The binder covers a surface of the ribonuclease P protein component from Clostridia where a helix rich in arginine lies beside several strands, bordered by loops and a pair of lysines. The binder is a nanobody, and its residues are numbered sequentially along the chain, not by an antibody convention. All structures and outcomes here are computed, and none has been tested by experiment.

Target sequence: MKRCYSLKRNKEFRRVYRNGKTVGSHTLVLIYLSGRQPEKRIGFAVGKKIGSAVVRNRVKRRLREAVTPLLPEIAPGCRLIFIARLPILDASFQEIESTVRRLVQKAGLLG

Starting nanobody: EVQLVESGGGLVQAGGSLRLSCVASGIIDDSFFQAWYRQPPGNERDWVATIEDDDTFYADSVKGRFTVSRDNAKNTLYLQMNSLEPEDTATYYCWDIGNMIWGQGTLVTVSS

This is the structural model for those sequences.
């Protein structure tokens, strides 16, 4: 995923936490916020309860890989934060990929 | 089946302090992402503070006066509220972002 699509941690995370809407699943929660700017920004939150730094970085990498093919289909101007839940550790990549698509679809942000 | 229960609300005079607690009534292992919201009488629910692991975030209206924290051993979220003002009067709700669970609220009334 290109860095131009990445959320900056402090400032943009706070804006999404304050104003964003939420949809959830067994492995992931998506917080999303629509905006007027053409750029879309994607962030990932993987808490310390998920595991070691190595485990958390692996989860973040799998999420980035799952989101990257969807980027052209995601509505412009949105801000997304994907929050990993503990069961993601047992999910296959295909399960993560389908969940990412389903959550973005539930948020009304595909197409 | 899991519920969040807030406590510690009450009547306090302006300038006073209260500490709110939020406790889960069941197993809630993804509790690294929690927040406080408040709903003033006749108004919409408004964001107060968020805690993500060790990182804390505050609305401008409460920064410097309120402190959010967690006791992981007790699985309890806290909101320490100092220098309370009448404008802080509201029902305060905790929210577990990761599990998408709201508490039922605790009323805080700040008299002048």
């Amino acid at each position: 995923m290109k860095r131009c699509y990445s959320l900056k941690r402090n400032k943009e995370f706070r804006r999404v936490y304050r104003n964003g809407k939420t949809v959830g699943s067994h492995t992931l929660v998506l917080i999303y916020l629509s905006g007027r700017q053409p750029e879309k920004r994607i962030g990932f939150a993987v808490g310390k309860k998920i595991g070691s730094a190595v485990v958390r970085n692996r989860v973040k990498r799998r999420l980035r890989e799952a989101v990257t093919p969807l980027l052209p289909e995601i509505a412009p101007g949105c801000r997304l934060i994907f929050i990993a839940r503990l069961p993601i550790l047992d999910a296959s990549f295909q399960e993560i990929e389908s969940t990412v698509r389903r959550l973005v679809q539930k948020a009304g942000l595909l197409g | 089946e899991v519920q969040l229960v807030e406590s510690g609300g009450g009547l306090v005079q302006a300038g006073g302090s209260l500490r709110l607690s939020c406790v889960a009534s069941g197993i809630i292992d993804d509790s690294f992402f929690q927040a406080w919201y408040r709903q003033p009488p006749g108004n919409e629910r408004d964001w107060v503070a968020t805690i993500e692991d060790d990182d804390t975030f505050y609305a401008d209206s409460v920064k410097g006066r309120f402190t959010v924290s967690r006791d992981n051993a007790k699985n309890t979220l806290y909101l320490q509220m100092n220098s309370l003002e009448p404008e802080d009067t509201a029902t305060y709700y905790c929210w577990d972002i990761g599990n998408m669970i709201w508490g039922q609220g605790t009323l805080v009334t700040v008299s002048s």

The first step, D53T in CDR2, is predicted to bind worse than the start. The binder's D53 rests against target G47 and K48 and hydrogen-bonds to the K48 backbone. Threonine is shorter and uncharged, so it may suit this spot less well, but the variant's position is too uncertain to tell.

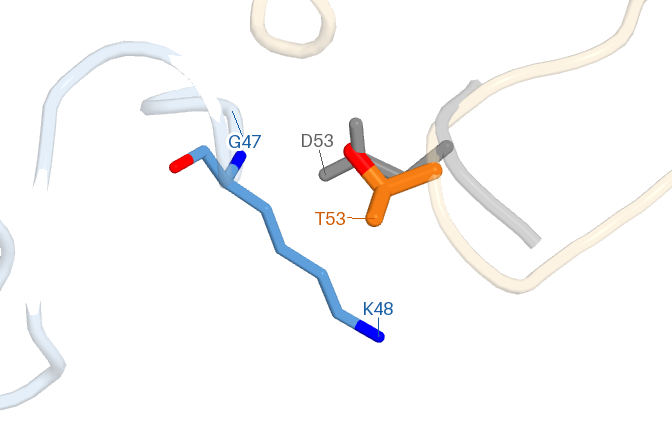
D53T, laid onto the earlier design's pose, near target G47 and K48, with the old side chain gray, the new one orange and target residues blue. Throughout, dashed lines are the polar contacts of just the one model drawn; the text goes by what most predictions agree on, which may be fewer bonds.

With F32R in CDR1, predicted affinity is far lower. The phenylalanine touches target G47 and I83, while the arginine variant finds no reliable placement. A positive charge is probably unwelcome so near the target's lysines.

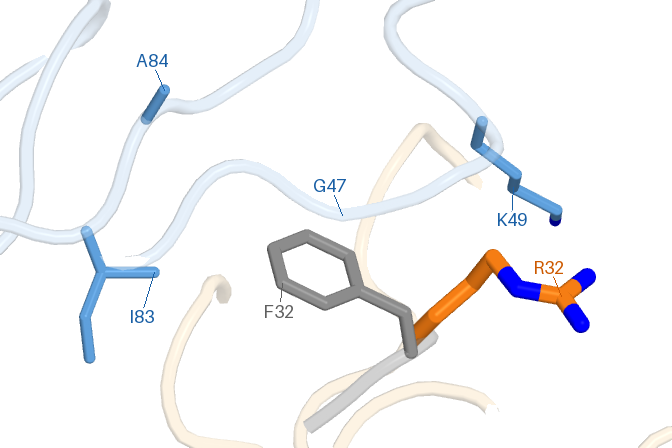
F32R with target G47, K49, I83 and A84.

M100F in CDR3 comes out behind in the prediction. Methionine lies along the target strand at T22, V23 and G24. A rigid ring may follow that surface less easily, though the model gives no dependable pose to check.

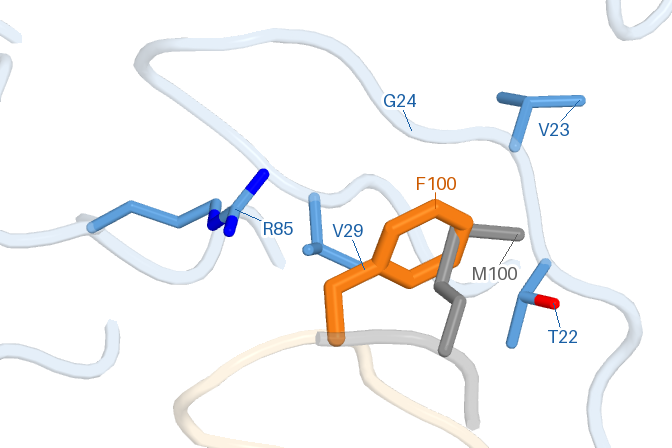
M100F with target T22, V23, G24, V29 and R85.

Together, D29A in CDR1 and E52D in CDR2 make a far better predicted binder, which becomes the running best. D29 only grazes target K49 and L86, whereas A29 makes a backbone hydrogen bond to K49. The shorter D52 keeps the salt bridge to target R9 and the hydrogen bond to Y17, and now also nestles against Y17. Binder I97 reaches that tyrosine too, while framework Y37 loses its bond to the Y17 backbone. A closer fit around Y17 may contribute, but neither mutation is tested alone.

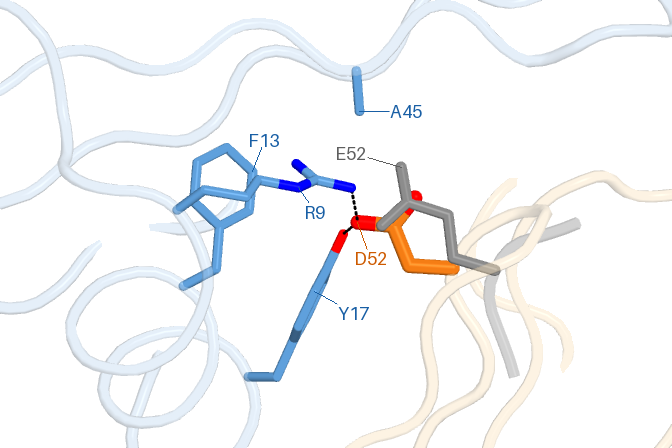
E52D with target R9, F13, Y17 and A45.

F57I in CDR2 with I97D in CDR3 is far inferior to the running best by the score, and no trustworthy pose emerges. F57 spans target N10, F13, R14 and Y17, and I97 meets Y17, I31 and I83. Shrinking the ring or putting a charge among greasy residues could each be costly.

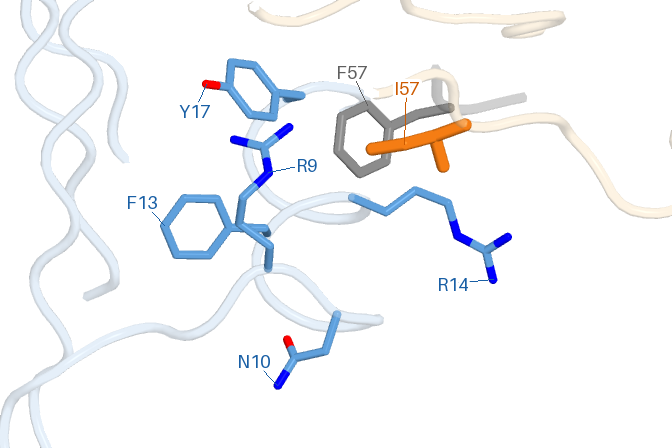
F57I with target R9, N10, F13, R14 and Y17.

F33D in CDR1 and A59D in CDR2 are predicted to bind far worse, leaving the placement unresolved. F33 covers target A45, G47 and I83, while A59 merely brushes R14. A carboxylate on that nonpolar patch is the likelier problem, although the two effects cannot be separated.

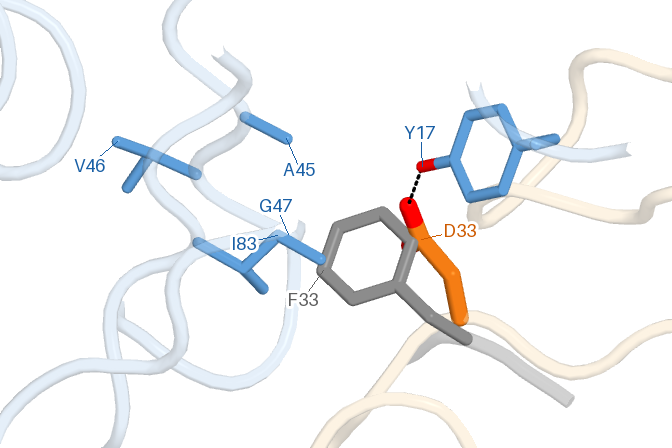
F33D with target Y17, A45, V46, G47 and I83.

Predicted affinity is much lower for F57M with M100Y, again without a settled pose. The pair removes the ring lying on the target helix and replaces the methionine touching target T22, V23 and V29. Both aromatic replacements at binder position 100 have now fared poorly, though here F57M may share the blame.

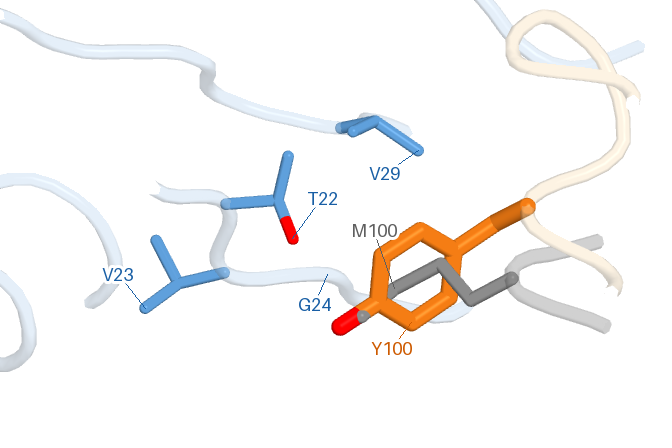
M100Y with target T22, V23, G24 and V29.

I97G alone falls far behind in the prediction. Glycine has no side chain to fill the space between target Y17, I31 and I83, and it may also loosen CDR3. The variant cannot be placed reliably, but the loss suggests that this hydrophobic contact matters.

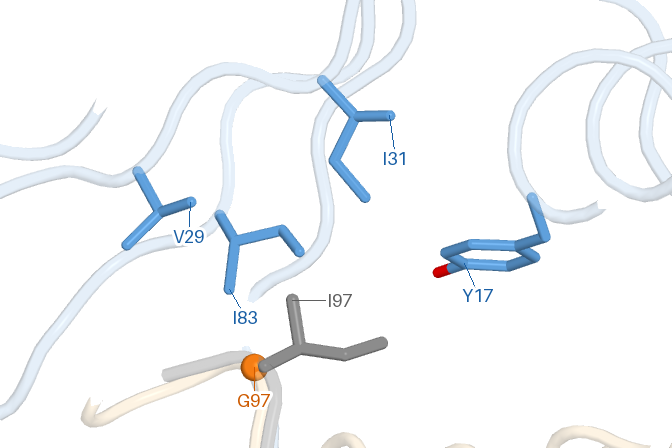
I97G, laid onto the earlier design's pose, with target Y17, V29, I31 and I83.

Pairing F33M with G98L in CDR3 gives a poorer predicted binder. M33 touches target Y17 and I83, giving up A45 and G47. L98 keeps the glycine's backbone hydrogen bond to target R85 and adds contact with I83. Binder F32 moves from K49 toward A45, V46 and I83, and D52 loses its R9 salt bridge and its packing against Y17. These losses may outweigh the new contacts.

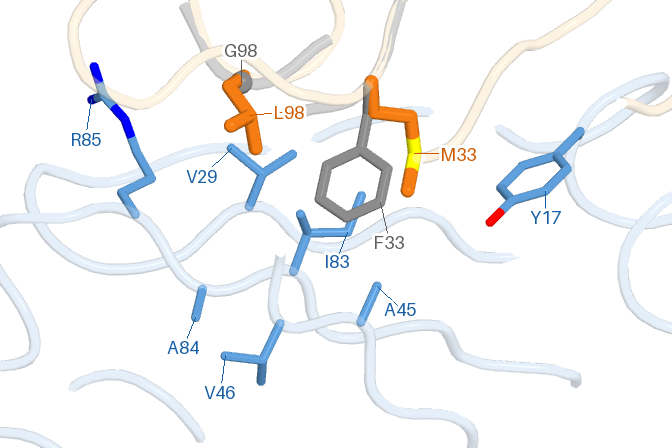
F33M and G98L with target Y17, V29, A45, V46, I83, A84 and R85.

T50L with D54S, both in CDR2, is predicted to bind far worse and has no credible pose. T50 sits against target Y17, where leucine could crowd the fit, and serine cannot replace the salt bridge from D54 to target K48.

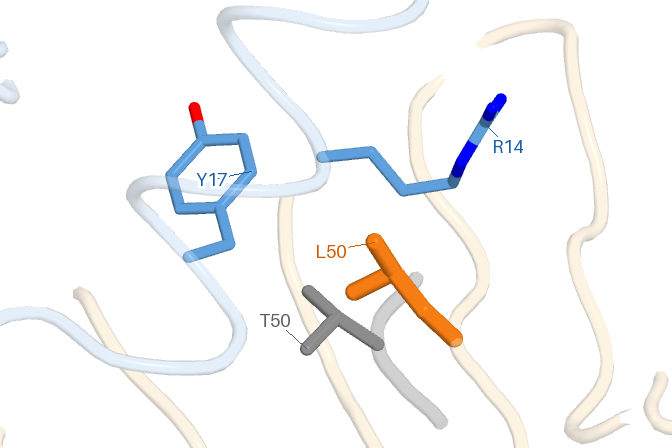
T50L with target R14 and Y17.

For D54G by itself, predicted affinity is also far lower, and the binding geometry is uncertain. Both replacements at this position remove the charge that pairs with target K48, which suggests that the salt bridge is important.

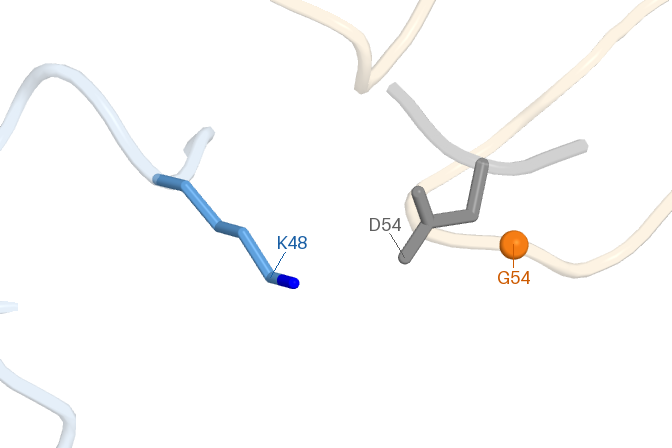
D54G with target K48.

D52W is far inferior by the score. The aspartate's links to target R9 and Y17 give way to a bulky ring against K8, Y17 and A45. The binder shifts, its D55 trades R9 for K8, and its F57 leaves N10. The new packing apparently cannot repay the disruption.

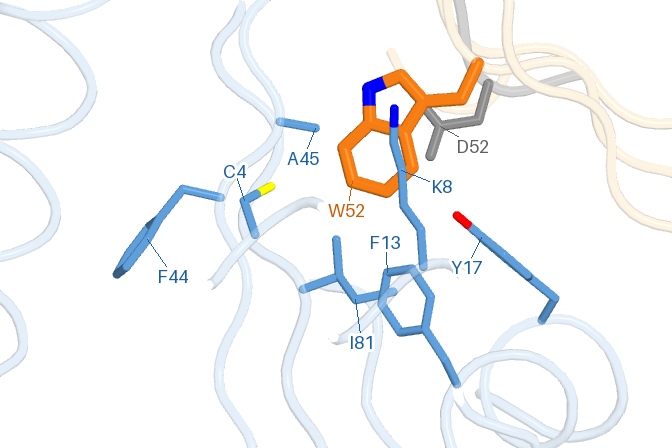
D52W with target C4, K8, F13, Y17, F44, A45 and I81.

D55G in CDR2 comes out far behind in the prediction. The salt bridge to target R9 disappears, and glycine makes no lasting contact. In the altered pose, binder I28 gains contacts with R85 and L86, but F33 leaves A45 and I83. D55 may therefore help hold the whole interface in register.

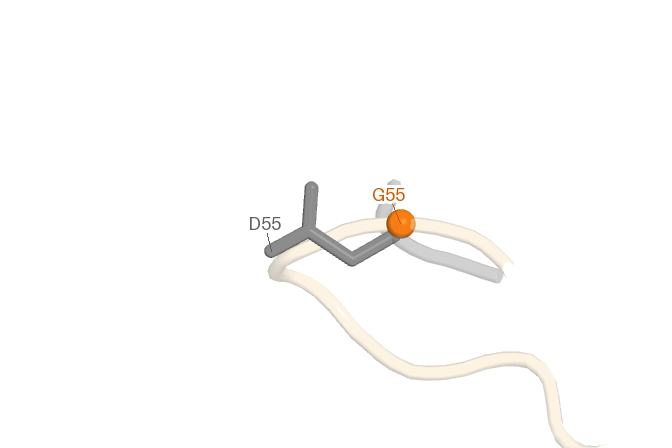
D55G, with the old binder laid onto the new pose and no target residue close enough to draw.

D52I with G98Y is about level in the prediction, so the running best stays. I52 gives up the R9 salt bridge and Y17 hydrogen bond, and only skims target L7 and Y17. Y98 leans on R85 and hydrogen-bonds to the L86 backbone as the binder repositions. Gains and losses may cancel, and an acid at position 52 is evidently not essential in every pose.

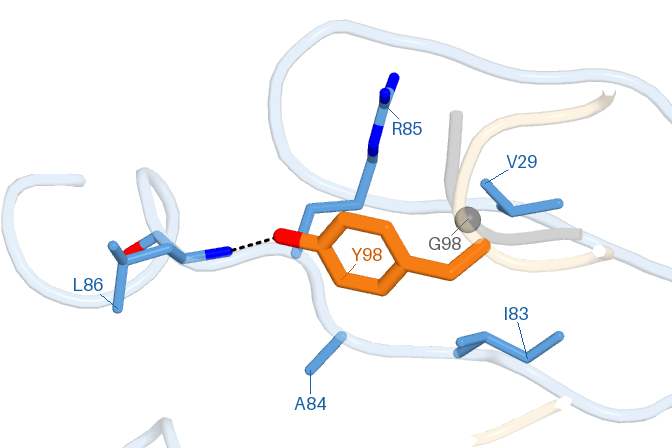
G98Y with target V29, I83, A84, R85 and L86.

F32D is predicted to bind better and is carried forward. Aspartate keeps the phenylalanine's contacts with target G47 and K49 and adds hydrogen bonds to the backbone of K48 and K49, although binder D52 loses its R9 salt bridge. Given the arginine result, this site seems to prefer a small, negatively charged hydrogen-bond acceptor.

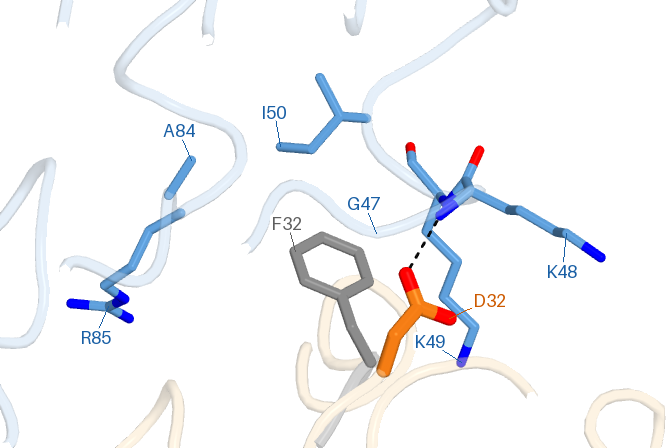
F32D with target G47, K48, K49, I50, A84 and R85.

D52R is a far poorer predicted binder than the new running best. Arginine still hydrogen-bonds to target Y17 and reaches F13 and A45, but both it and binder I97 cease to lie against Y17. Its length, and its charge on an already basic surface, may be responsible.

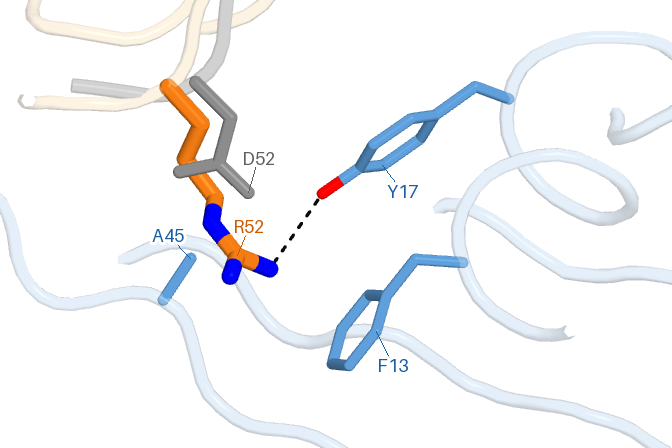
D52R with target F13, Y17 and A45.

With F33L and D52N, predicted affinity drops sharply. L33 meets target Y17 and I83 but abandons A45, V46 and G47, and N52 loses the hydrogen bond to Y17. Binder I97 also slips off Y17 and I83, so two modest chemical changes appear to unsettle the center of the interface.

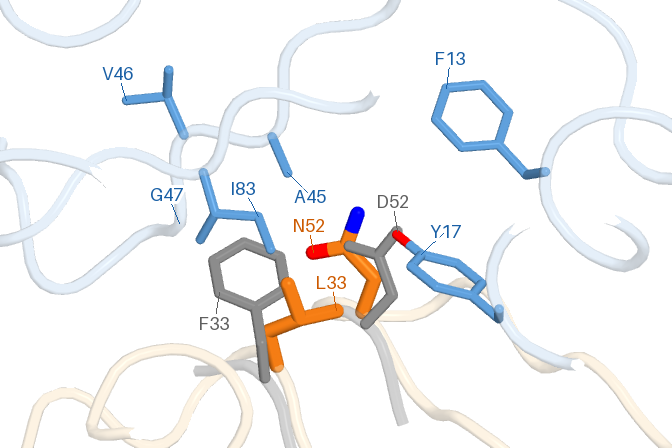
F33L and D52N with target F13, Y17, A45, V46, G47 and I83.

A29Y with G98L comes out ahead in the prediction and is kept. A29 has only a faint contact with target K49, and Y29 has no consistent partner. L98 retains the backbone bond to R85 and settles against V29 and I83, while binder I97 lets go of I83. Binder D32 gains a salt bridge to K49, and D52 recovers its bridge to R9. The leucine is a plausible contributor, but it is never tested alone, and its earlier pairing with F33M scored worse.

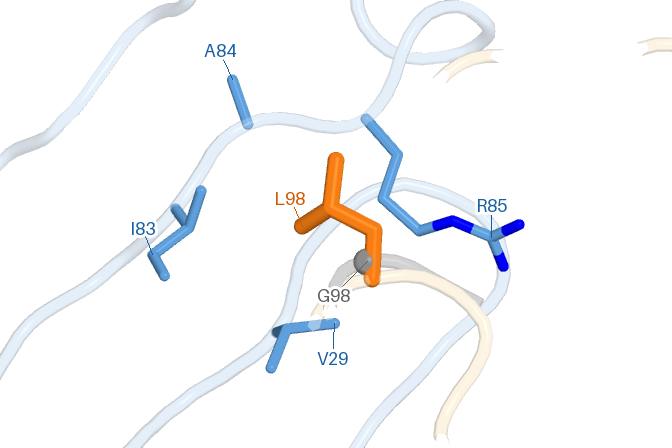
G98L with target V29, I83, A84 and R85.

This design is the overall best. It differs from the start by D29Y, F32D, E52D and G98L, has a confidently modelled interface and is predicted to bind far better.

Final nanobody: EVQLVESGGGLVQAGGSLRLSCVASGIIYDSDFQAWYRQPPGNERDWVATIDDDDTFYADSVKGRFTVSRDNAKNTLYLQMNSLEPEDTATYYCWDILNMIWGQGTLVTVSS

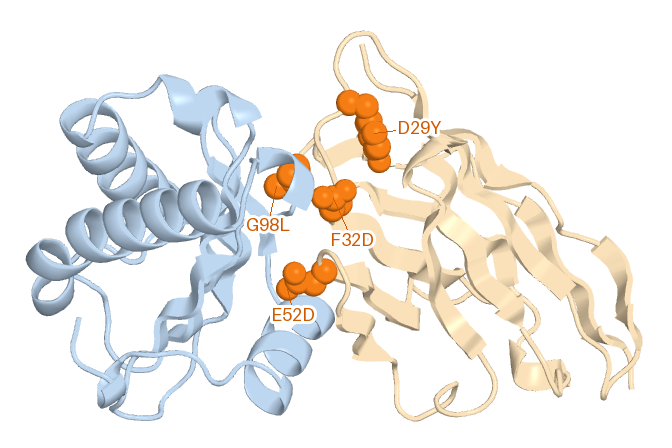
The final complex, with the target pale blue, the binder pale orange and side chains that differ from the start as orange spheres.

The predictions favor a binder with a nonpolar center and acidic side chains facing the target's basic rim. Aspartates at binder positions 32, 53 and 54 engage target K48 and K49, while those at 52 and 55 pair with R9. In the center, the favored set is F33 over target A45 and I83, T50 and I97 against Y17, F57 along the helix, L98 by V29 and I83, and a flexible M100 at T22 and V23. Support for F33, T50, F57 and L98 comes only from paired mutations. The predictions discourage arginine at 32 or 52, tryptophan at 52, a ring at 100, and any loss of the acids at 53 to 55 or the hydrophobic side chain at 97.